Designing an antibody against a Camelimonas DUF3253 protein

A tryptophan near the C-terminus is the landmark of this site on the DUF3253 domain-containing protein from Camelimonas. It lies in a loop between valine and glutamate, beside a helical surface rich in alanine.

Target sequence: MQRRRGVGVHLGLEEAARALLRAAGEGELVDPAVIARAVGGEKPEGWGPLMQPLRLALVKLAHDGSVIIYRKGTPADPDTFRGLYKVGRGPNFDVWEI

Starting antibody Fv: VH: QVQLQESGPGLVKPSETLSLTCTVSGGSSNIKFVEWGWIRQPPGKGLEWIGSIMALGKTNYNPSLKSRVTISVDTSKNQFSLKMNSMTAADTAVYYCARVGRVSDPELGIRRSYVFAYWGQGTLVTVSS VL: QSALTQPPSVSGAPGQRVAISCTGSSANIGAGYAVHWYQQLPRTAPKLLIYGSSNRPSGVPDRFSGSQSGTSASLVITGLQPEDEADYFCQSYDSSLSSLVFGTGTKVTVL

Here is the predicted structure of the unmutated complex.
Amino acid sequence: MQRRRGVGVHLGLEEAARALLRAAGEGELVDPAVIARAVGGEKPEGWGPLMQPLRLALVKLAHDGSVIIYRKGTPADPDTFRGLYKVGRGPNFDVWEI
Amino acid sequence: QVQLQESGPGLVKPSETLSLTCTVSGGSSNIKFVEWGWIRQPPGKGLEWIGSIMALGKTNYNPSLKSRVTISVDTSKNQFSLKMNSMTAADTAVYYCARVGRVSDPELGIRRSYVFAYWGQGTLVTVSS
Amino acid sequence: QSALTQPPSVSGAPGQRVAISCTGSSANIGAGYAVHWYQQLPRTAPKLLIYGSSNRPSGVPDRFSGSQSGTSASLVITGLQPEDEADYFCQSYDSSLSSLVFGTGTKVTVL
């Protein structure tokens, strides 16, 4: 069972990722910490706990082609990547968002 | 599933400002990262888009109404609002709030466009002395 | 003048097929902007019926279908049911008006 306040913030991570990627522009890569800070605030206590749920949300988006996860400038396998990463628009970005 | 509920006065005097609020409940979306819209329908007539607020606060308004309209979001209350100045009898309508979605399909040649995925129940606003 | 024009009414008997046209221009449908359709049952809010020309949201029966071609779009209802009696509106974007636009609306009557 999800906590009331935490649920709304955590479940909004996909929308936040899309919004930040849209704001960054086509071809741009976004640091996931930037997305986490947009949701949880600038203090590490607010955004730090969001990094793992955000990673799961980004992996889900990568599987449907909405985003691409990048390691060191190169697309990475969303199921196996490790370490620091960035995220960019995928081929299905904005195709069906309702 | 997201649910939307309009609230505000049902009666507004001519020349005054309409202020409506849409309260968002259900669903998992953070209101500031999702797009929201206002649409109106005069009694017995068709639908007119008033404006939308995009993710992160950018607004787009129907150019015919733009000079009178302000849409804003209050994330702490999970609400977004419509203000419309200088109301006249022609502004009498049912006002709806809605969640906006985006669709495109490059393979089918469909350009990015906006759709109203979920609607509130609507609230009648009458402009009368 | 409305940017998207629909017939004011169409009718059919239960089980029949009806089609509703949405006629636009090169500034909207003809420019590749998607057409969406809404059903408005009596005294209720509109409900999304078809999006992106031909896609059905979850819960919409497959007897509703949409298409667009050239400067026009069409909503088809097969197997017409009494509960389909409603107003139907198309919607798109018009670049010359810089606005989202709704069609003039069609009342479907089930005989």
């Amino acid at each position: 069972m999800q906590r009331r306040r935490g649920v709304g913030v955590h479940l909004g991570l996909e929308e936040a990722a899309r919004a930040l990627l849209r704001a960054a522009g086509e071809g741009e890569l976004v640091d996931p910490a930037v997305i986490a800070r947009a949701v949880g605030g600038e203090k590490p206590e607010g955004w730090g706990p969001l990094m793992q749920p955000l990673r799961l949300a980004l992996v889900k988006l990568a599987h449907d082609g909405s985003v691409i996860i990048y390691r060191k400038g190169t697309p990475a396998d969303p199921d196996t990547f490790r370490g620091l990463y960035k995220v960019g628009r995928g081929p299905n970005f904005d195709v069906w968002e309702i | 599933q997201v649910q939307l509920q309009e609230s505000g006065p049902g009666l507004v005097k001519p020349s005054e400002t309409l202020s409506l609020t849409c309260t968002v409940s259900g669903g998992s979306s953070n209101i500031k990262f999702v797009e929201w819209g206002w649409i109106r329908q005069p009694p017995g007539k068709g639908l007119e888009w008033i404006g939308s607020i995009m993710a992160l606060g950018k607004t787009n308004y129907n150019p015919s109404l733009k000079s009178r309209v302000t849409i804003s979001v209050d994330t702490s209350k999970n609400q977004f609002s419509l203000k419309m100045n200088s109301m006249t009898a022609a502004d009498t309508a049912v006002y709806y709030c809605a969640r906006v979605g985006r669709v495109s399909d490059p393979e089918l040649g469909i350009r990015r466009s906006y759709v109203f995925a979920y609607w509130g129940q609507g609230t009648l606003v009458t402009v009368s002395s | 003048q409305s940017a998207l024009t629909q017939p004011p009414s169409v009718s059919g008997a239960p089980g029949q097929r009806v089609a509703i046209s949405c006629t636009g221009s090169s500034a909207n449908i003809g420019a590749g902007y998607a057409v969406h359709w809404y059903q408005q049952l009596p005294r209720t809010a509109p409900k999304l019926l078809i999006y992106g020309s031909s896609n059905r949201p979850s819960g919409v029966p497959d007897r509703f279908s949409g298409s667009q071609s050239g400067t026009s779009a069409s909503l088809v209802i097969t197997g017409l049911q009494p509960e389909d009696e409603a107003d139907y509106f198309c919607q798109s974007y018009d670049s010359s008006l810089s606005s989202l636009v709704f069609g003039t609306g069609t009342k479907v009557t089930v005989l």

Numbering runs sequentially along each chain and follows no antibody convention. Every structure and binding effect here, however believable, is a computed prediction and has not been measured. Each candidate is built on, and compared with, the current lead, the best design so far.

Candidate 1. Heavy-chain S28G removes a hydroxyl-bearing side chain from CDR-H1. The starting design has no reliable binding position, so the serine has no contacts to assign. The modelled interaction gets stronger, and this candidate becomes the current lead. Glycine makes no persistent target contact, so any benefit may come from giving the loop more conformational freedom.

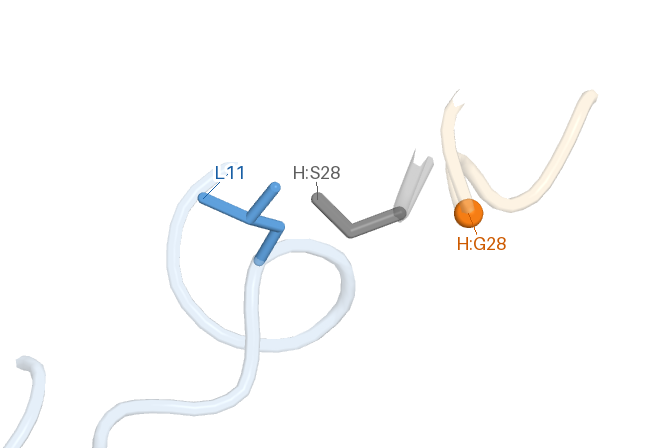
Heavy-chain S28G is shown near target Leu11, with the old side chain in gray, the new in orange and target residues in blue. These views use one predicted model apiece and draw its polar contacts as dashes; the text follows the consensus of the predictions, so the two can differ.

Candidate 2. Heavy-chain S104I replaces a CDR-H3 serine that hydrogen-bonds to the backbone of target Asp94. The result is a much poorer predicted binder and is dropped. The antibody can no longer be placed reliably. Isoleucine is larger and has no hydroxyl, which may suit it badly to a position beside polar backbone.

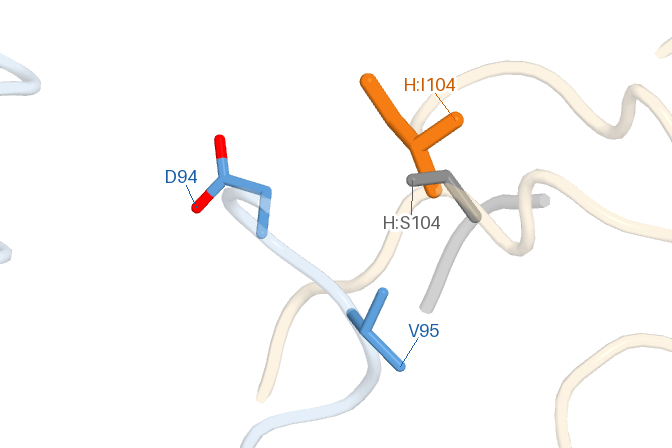
Heavy-chain S104I is shown with target Asp94 and Val95.

Candidate 3. Heavy-chain G27L and R102P come together. Gly27 in CDR-H1 has no lasting contact, while Arg102 in CDR-H3 lies against the similarly charged target Arg22 and forms a backbone hydrogen bond with target Glu97. The pair scores below the current lead and is discarded. Its binding position is uncertain. Proline lacks a backbone NH and could disturb the pairing with Glu97, but the leucine may also contribute.

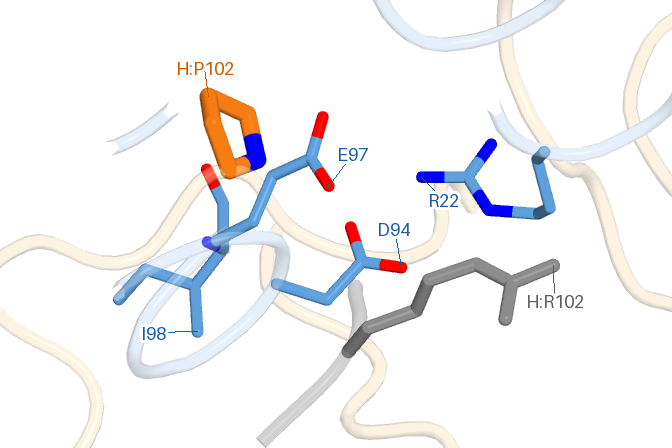
Heavy-chain R102P is overlaid on the earlier design's pose, with target Arg22, Asp94, Glu97 and Ile98.

Candidate 4. Heavy-chain V34R puts a long, positive side chain in CDR-H1, where valine only grazes target Glu15. The modelled interaction gets much stronger, and the mutation is kept. Arginine packs against target Glu15 and Glu97 and forms salt bridges with both, although heavy-chain Ser29 loses its hydrogen bond to Glu15. Linking acids on the helix and the C-terminal loop probably explains the gain.

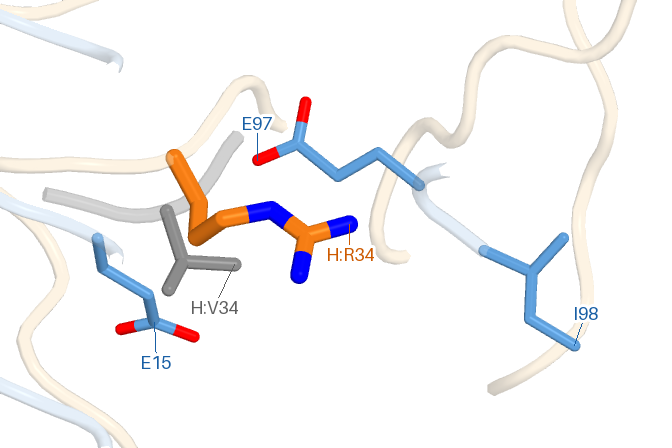
Heavy-chain V34R is shown with target Glu15, Glu97 and Ile98.

Candidate 5. Heavy-chain R99L accompanies light-chain Y51E. The CDR-H3 arginine brushes target Glu15 and Ile98, and the framework tyrosine rests on target Trp96 and Ile98. This candidate scores far below the current lead, and neither mutation is retained. No dependable pose emerges. Putting a carboxylate against nonpolar residues and removing a positive charge near an acid could each be costly.

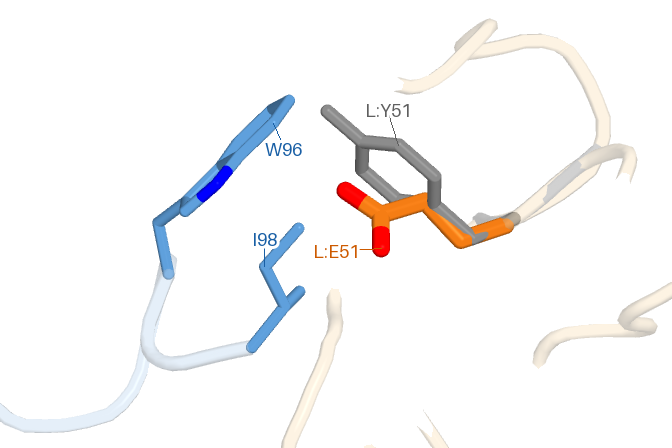
Light-chain Y51E is overlaid on the earlier design's pose, with target Trp96 and Ile98.

Candidate 6. Heavy-chain K32P is paired with light-chain Y51F. The CDR-H1 lysine lightly touches target Ala38, and the tyrosine covers target Trp96 and Ile98. Together they give a much poorer predicted binder, so the current lead stands. Proline has no stable contact, and phenylalanine keeps only Ile98. In CDR-H2, heavy-chain Ala55 gains target Ala19 while heavy-chain Met54 leaves target Arg22. Either a stiffened CDR-H1 or reduced packing on Trp96 might be responsible.

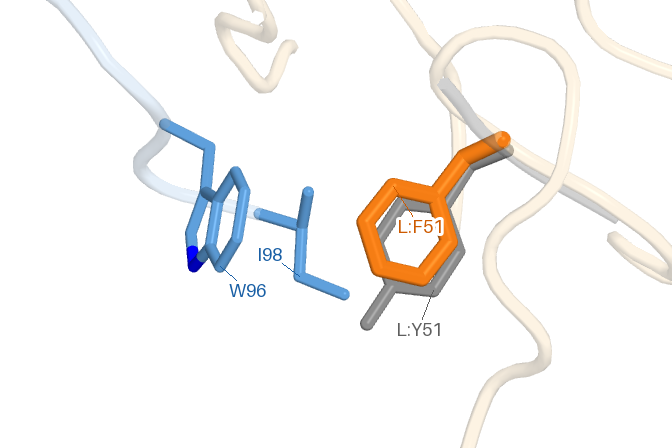
Light-chain Y51F is shown with target Trp96 and Ile98.

Candidate 7. Heavy-chain K32R and L56Q alter two loops. Lys32 skims target Ala38, and Leu56 in CDR-H2 sits at the edge of target Ala19, Leu20 and Ala23. The modelled interaction gets much weaker, and the pair is set aside. Arginine hydrogen-bonds to the Ala38 backbone, while glutamine holds no regular contact. A polar amide may be a poor match for that nonpolar patch, though the two effects cannot be separated here.

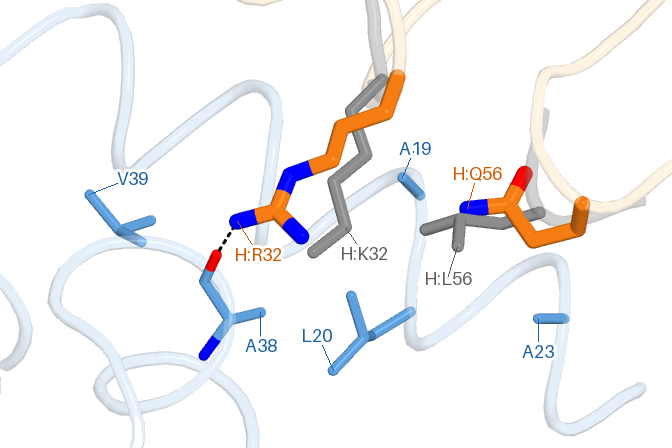
Heavy-chain K32R and L56Q are shown with target Ala19, Leu20, Ala23, Ala38 and Val39.

Candidate 8. Heavy-chain R34K keeps the charge of the residue that bridges target Glu15 and Glu97. It scores far below the current lead and is not kept. Lysine pairs with Glu15 alone. Heavy-chain Arg102 and Ser104 lose their backbone hydrogen bonds to target Glu97 and Val95, and heavy-chain Met54 leaves target Arg22, although heavy-chain Leu56 settles onto target Ala19 and Leu20. Charge alone seems insufficient: arginine's broad guanidinium group can span both acids and may thereby help position CDR-H3.

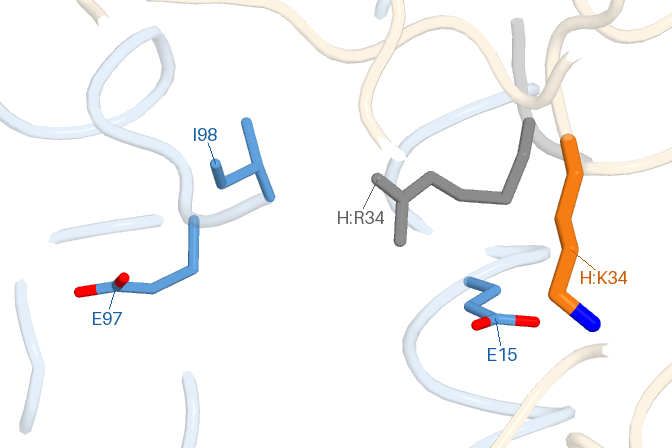
Heavy-chain R34K is shown with target Glu15, Glu97 and Ile98.

Candidate 9. Heavy-chain F33E and R102F exchange aromatic and charged side chains. Phe33 in CDR-H1 nestles against target Glu15, Ala16, Ala19, Ala38 and Val39. Arg102 lies along target Arg22 and holds target Glu97 by a backbone hydrogen bond and a salt bridge. A much poorer predicted binder results, leaving the current lead unchanged. The model finds no convincing placement. An acid in a largely nonpolar patch beside Glu15 is a plausible cause, but the change at 102 also removes a salt bridge.

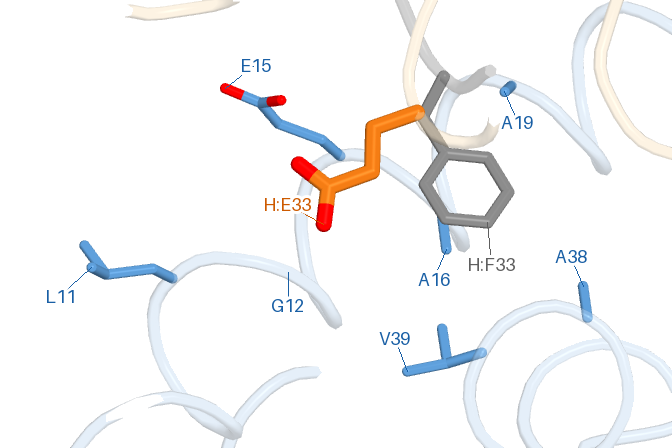
Heavy-chain F33E is shown with target Leu11, Gly12, Glu15, Ala16, Ala19, Ala38 and Val39.

Candidate 10. Heavy-chain R102Y and S104T both lie in CDR-H3. Arg102 binds target Glu97 but sits near the positive target Arg22, and Ser104 pairs backbone to backbone with target Val95. The modelled interaction gets stronger, and both mutations pass into the current lead. Tyrosine hydrogen-bonds to Arg22, packs on it and on target Asp94, and retains the Glu97 backbone bond. Threonine packs on Val95. Elsewhere, heavy-chain Met54 gains target Ala23, heavy-chain Arg112 approaches Arg22, and heavy-chain Arg34 loses its Glu15 contacts and its packing on Glu97. A neutral ring may suit Arg22 better, and threonine, unlike isoleucine, preserves a hydroxyl, but neither mutation can be credited alone.

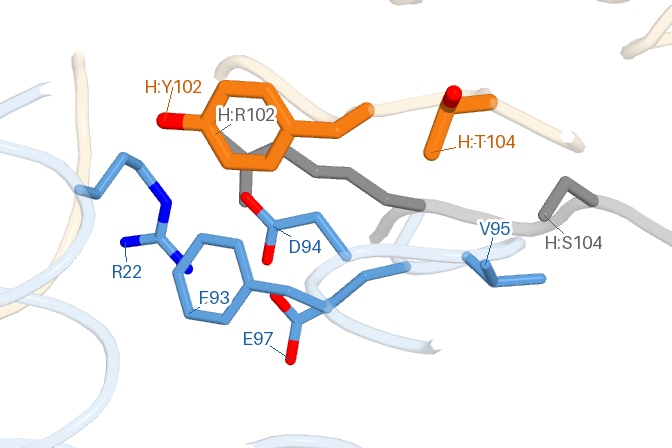
Heavy-chain R102Y and S104T are shown with target Arg22, Phe93, Asp94, Val95 and Glu97.

Candidate 11. Light-chain P57A changes a CDR-L2 proline with no persistent target contact. It scores about level with the current lead, and proline stays. Alanine makes no lasting contact either, as fits a position away from the interface.

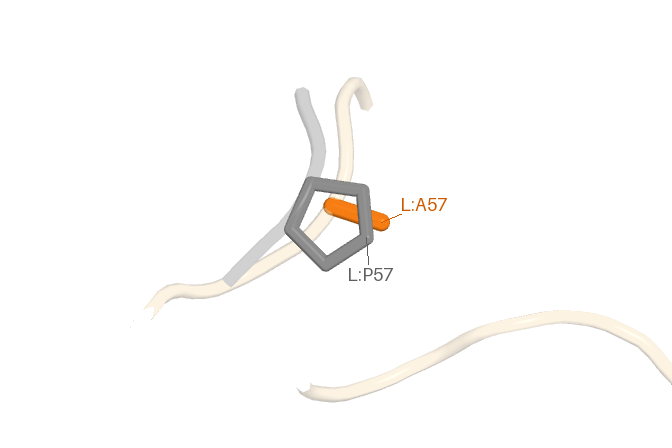
Light-chain P57A is shown, with no target residue near enough to draw.

Candidate 12. Heavy-chain Y102G removes the ring that touches target Arg22 and Asp94, at the residue whose backbone pairs with target Glu97. The modelled interaction gets weaker, so tyrosine remains. Glycine bonds to the backbone of target Trp96 instead. Heavy-chain Val103 and Asp105 stop packing on Trp96, and heavy-chain Thr104 leaves target Val95. Heavy-chain Arg34 gains a salt bridge to Glu97 but nears Arg22. The tyrosine probably helps keep CDR-H3 aligned with the target loop.

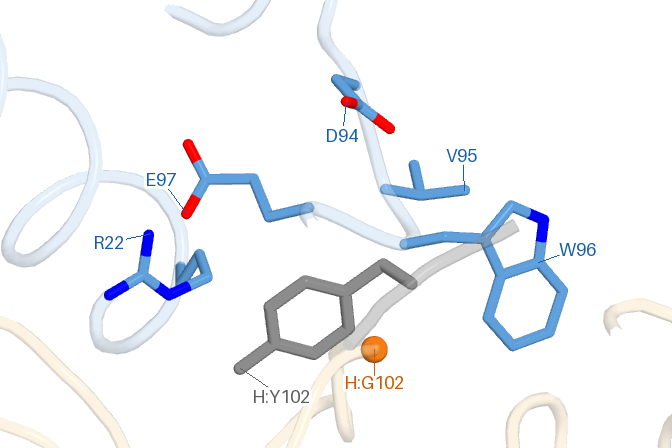
Heavy-chain Y102G is shown with target Arg22, Asp94, Val95, Trp96 and Glu97.

Candidate 13. Heavy-chain K32R comes with light-chain L97A. Lys32 now hydrogen-bonds to the backbone of target Ala38, while the CDR-L3 leucine has no regular contact. The combination is a better predicted binder and becomes the current lead. Arginine makes the same bond and alanine adds no contact, so the contacts leave the gain unexplained. That arginine is accepted here casts suspicion on L56Q in candidate 7, although the backgrounds differ.

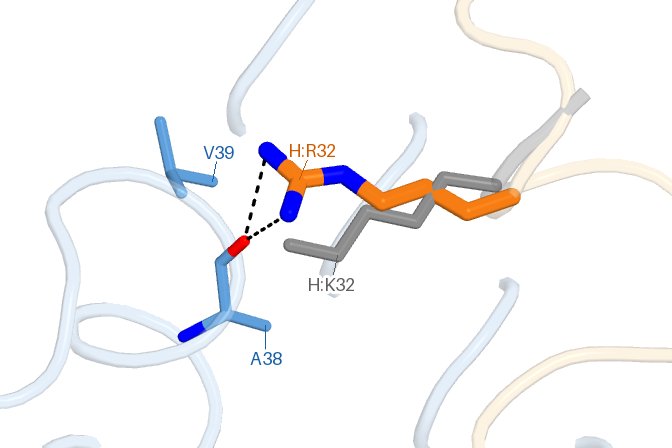
Heavy-chain K32R is shown with target Ala38 and Val39.

Candidate 14. Heavy-chain Y102D is combined with light-chain G52A. The tyrosine packs on target Arg22 and Asp94 and bonds to the target Glu97 backbone, while the CDR-L2 glycine just reaches target Trp96. This candidate scores far below the current lead and is dropped. Its pose cannot be trusted. Aspartate gives up the ring and brings negative charge near Asp94 and Glu97, while the added methyl might crowd Trp96.

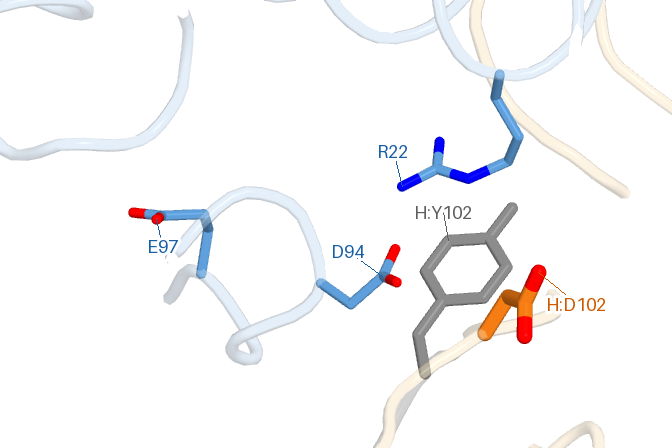
Heavy-chain Y102D is shown with target Arg22, Asp94 and Glu97.

Candidate 15. Heavy-chain M54F replaces a flexible CDR-H2 side chain resting on target Arg22 and Ala23. The modelled interaction gets weaker, and methionine is retained. Phenylalanine keeps both contacts and adds target Ala19. Heavy-chain Leu56 moves from target Leu20 to Ala19, and heavy-chain Ala117 reaches target Ile98. However, heavy-chain Ala55 loses Ala19, and heavy-chain Lys58 loses its hydrogen bond to the Ala23 backbone. The rigid ring seems to displace its neighbors.

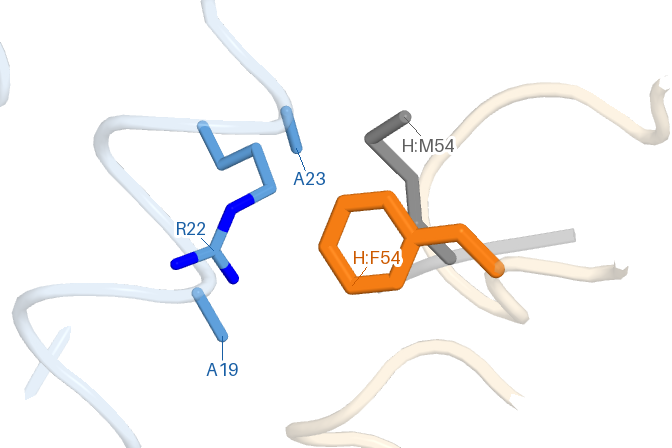
Heavy-chain M54F is shown with target Ala19, Arg22 and Ala23.

The best design overall is candidate 13, carrying heavy-chain S28G, K32R, V34R, R102Y and S104T with light-chain L97A. It is a far better predicted binder than the start, and its interface is modelled with confidence.

Final antibody Fv: VH: QVQLQESGPGLVKPSETLSLTCTVSGGGSNIRFREWGWIRQPPGKGLEWIGSIMALGKTNYNPSLKSRVTISVDTSKNQFSLKMNSMTAADTAVYYCARVGYVTDPELGIRRSYVFAYWGQGTLVTVSS VL: QSALTQPPSVSGAPGQRVAISCTGSSANIGAGYAVHWYQQLPRTAPKLLIYGSSNRPSGVPDRFSGSQSGTSASLVITGLQPEDEADYFCQSYDSSASSLVFGTGTKVTVL

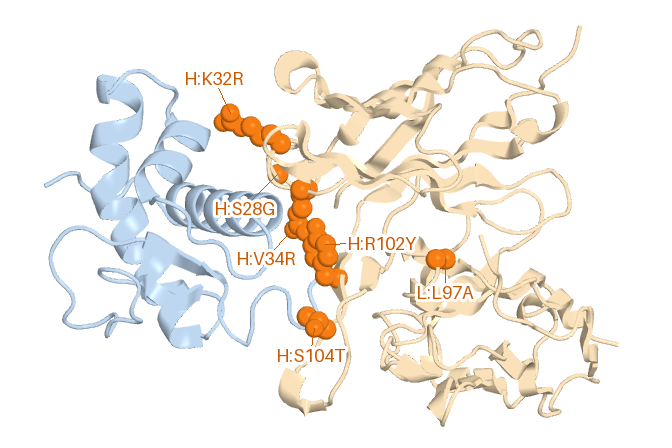
The final complex is shown with the target in pale blue, the antibody in pale orange and side chains that differ from the start as orange spheres.

On the target's helices, the predictions favor nonpolar packing: heavy-chain Phe33 against Ala16, Ala19, Ala38 and Val39, and heavy-chain Met54, Ala55 and Leu56 along the stretch from Ala19 to Ala23. Heavy-chain Arg32 and Lys58 add hydrogen bonds to the target backbone. Near target Glu15 and Glu97, arginine at heavy-chain 34 is strongly preferred to valine or lysine, although its salt bridges do not persist in the final model.

Along the C-terminal loop, the predictions favor a tyrosine at heavy-chain 102, packed against target Arg22 and Asp94, and a small hydroxyl-bearing residue at heavy-chain 104. Heavy-chain Val103, Asp105 and Ile110 join light-chain Tyr51 around target Trp96, with Asp105 supplying a hydrogen bond. Heavy-chain Val115 and light-chain Tyr51 cover target Ile98, and heavy-chain Arg112 forms a salt bridge with target Asp94 despite nearby positive charges.

The clearest changes to avoid are heavy-chain isoleucine at 104, lysine at 34, glycine at 102 and phenylalanine at 54. Paired mutations also suggest, less certainly, keeping acids out of heavy-chain 33 and 102 and light-chain 51, proline out of heavy-chain 32 and 102, and polar side chains out of heavy-chain 56.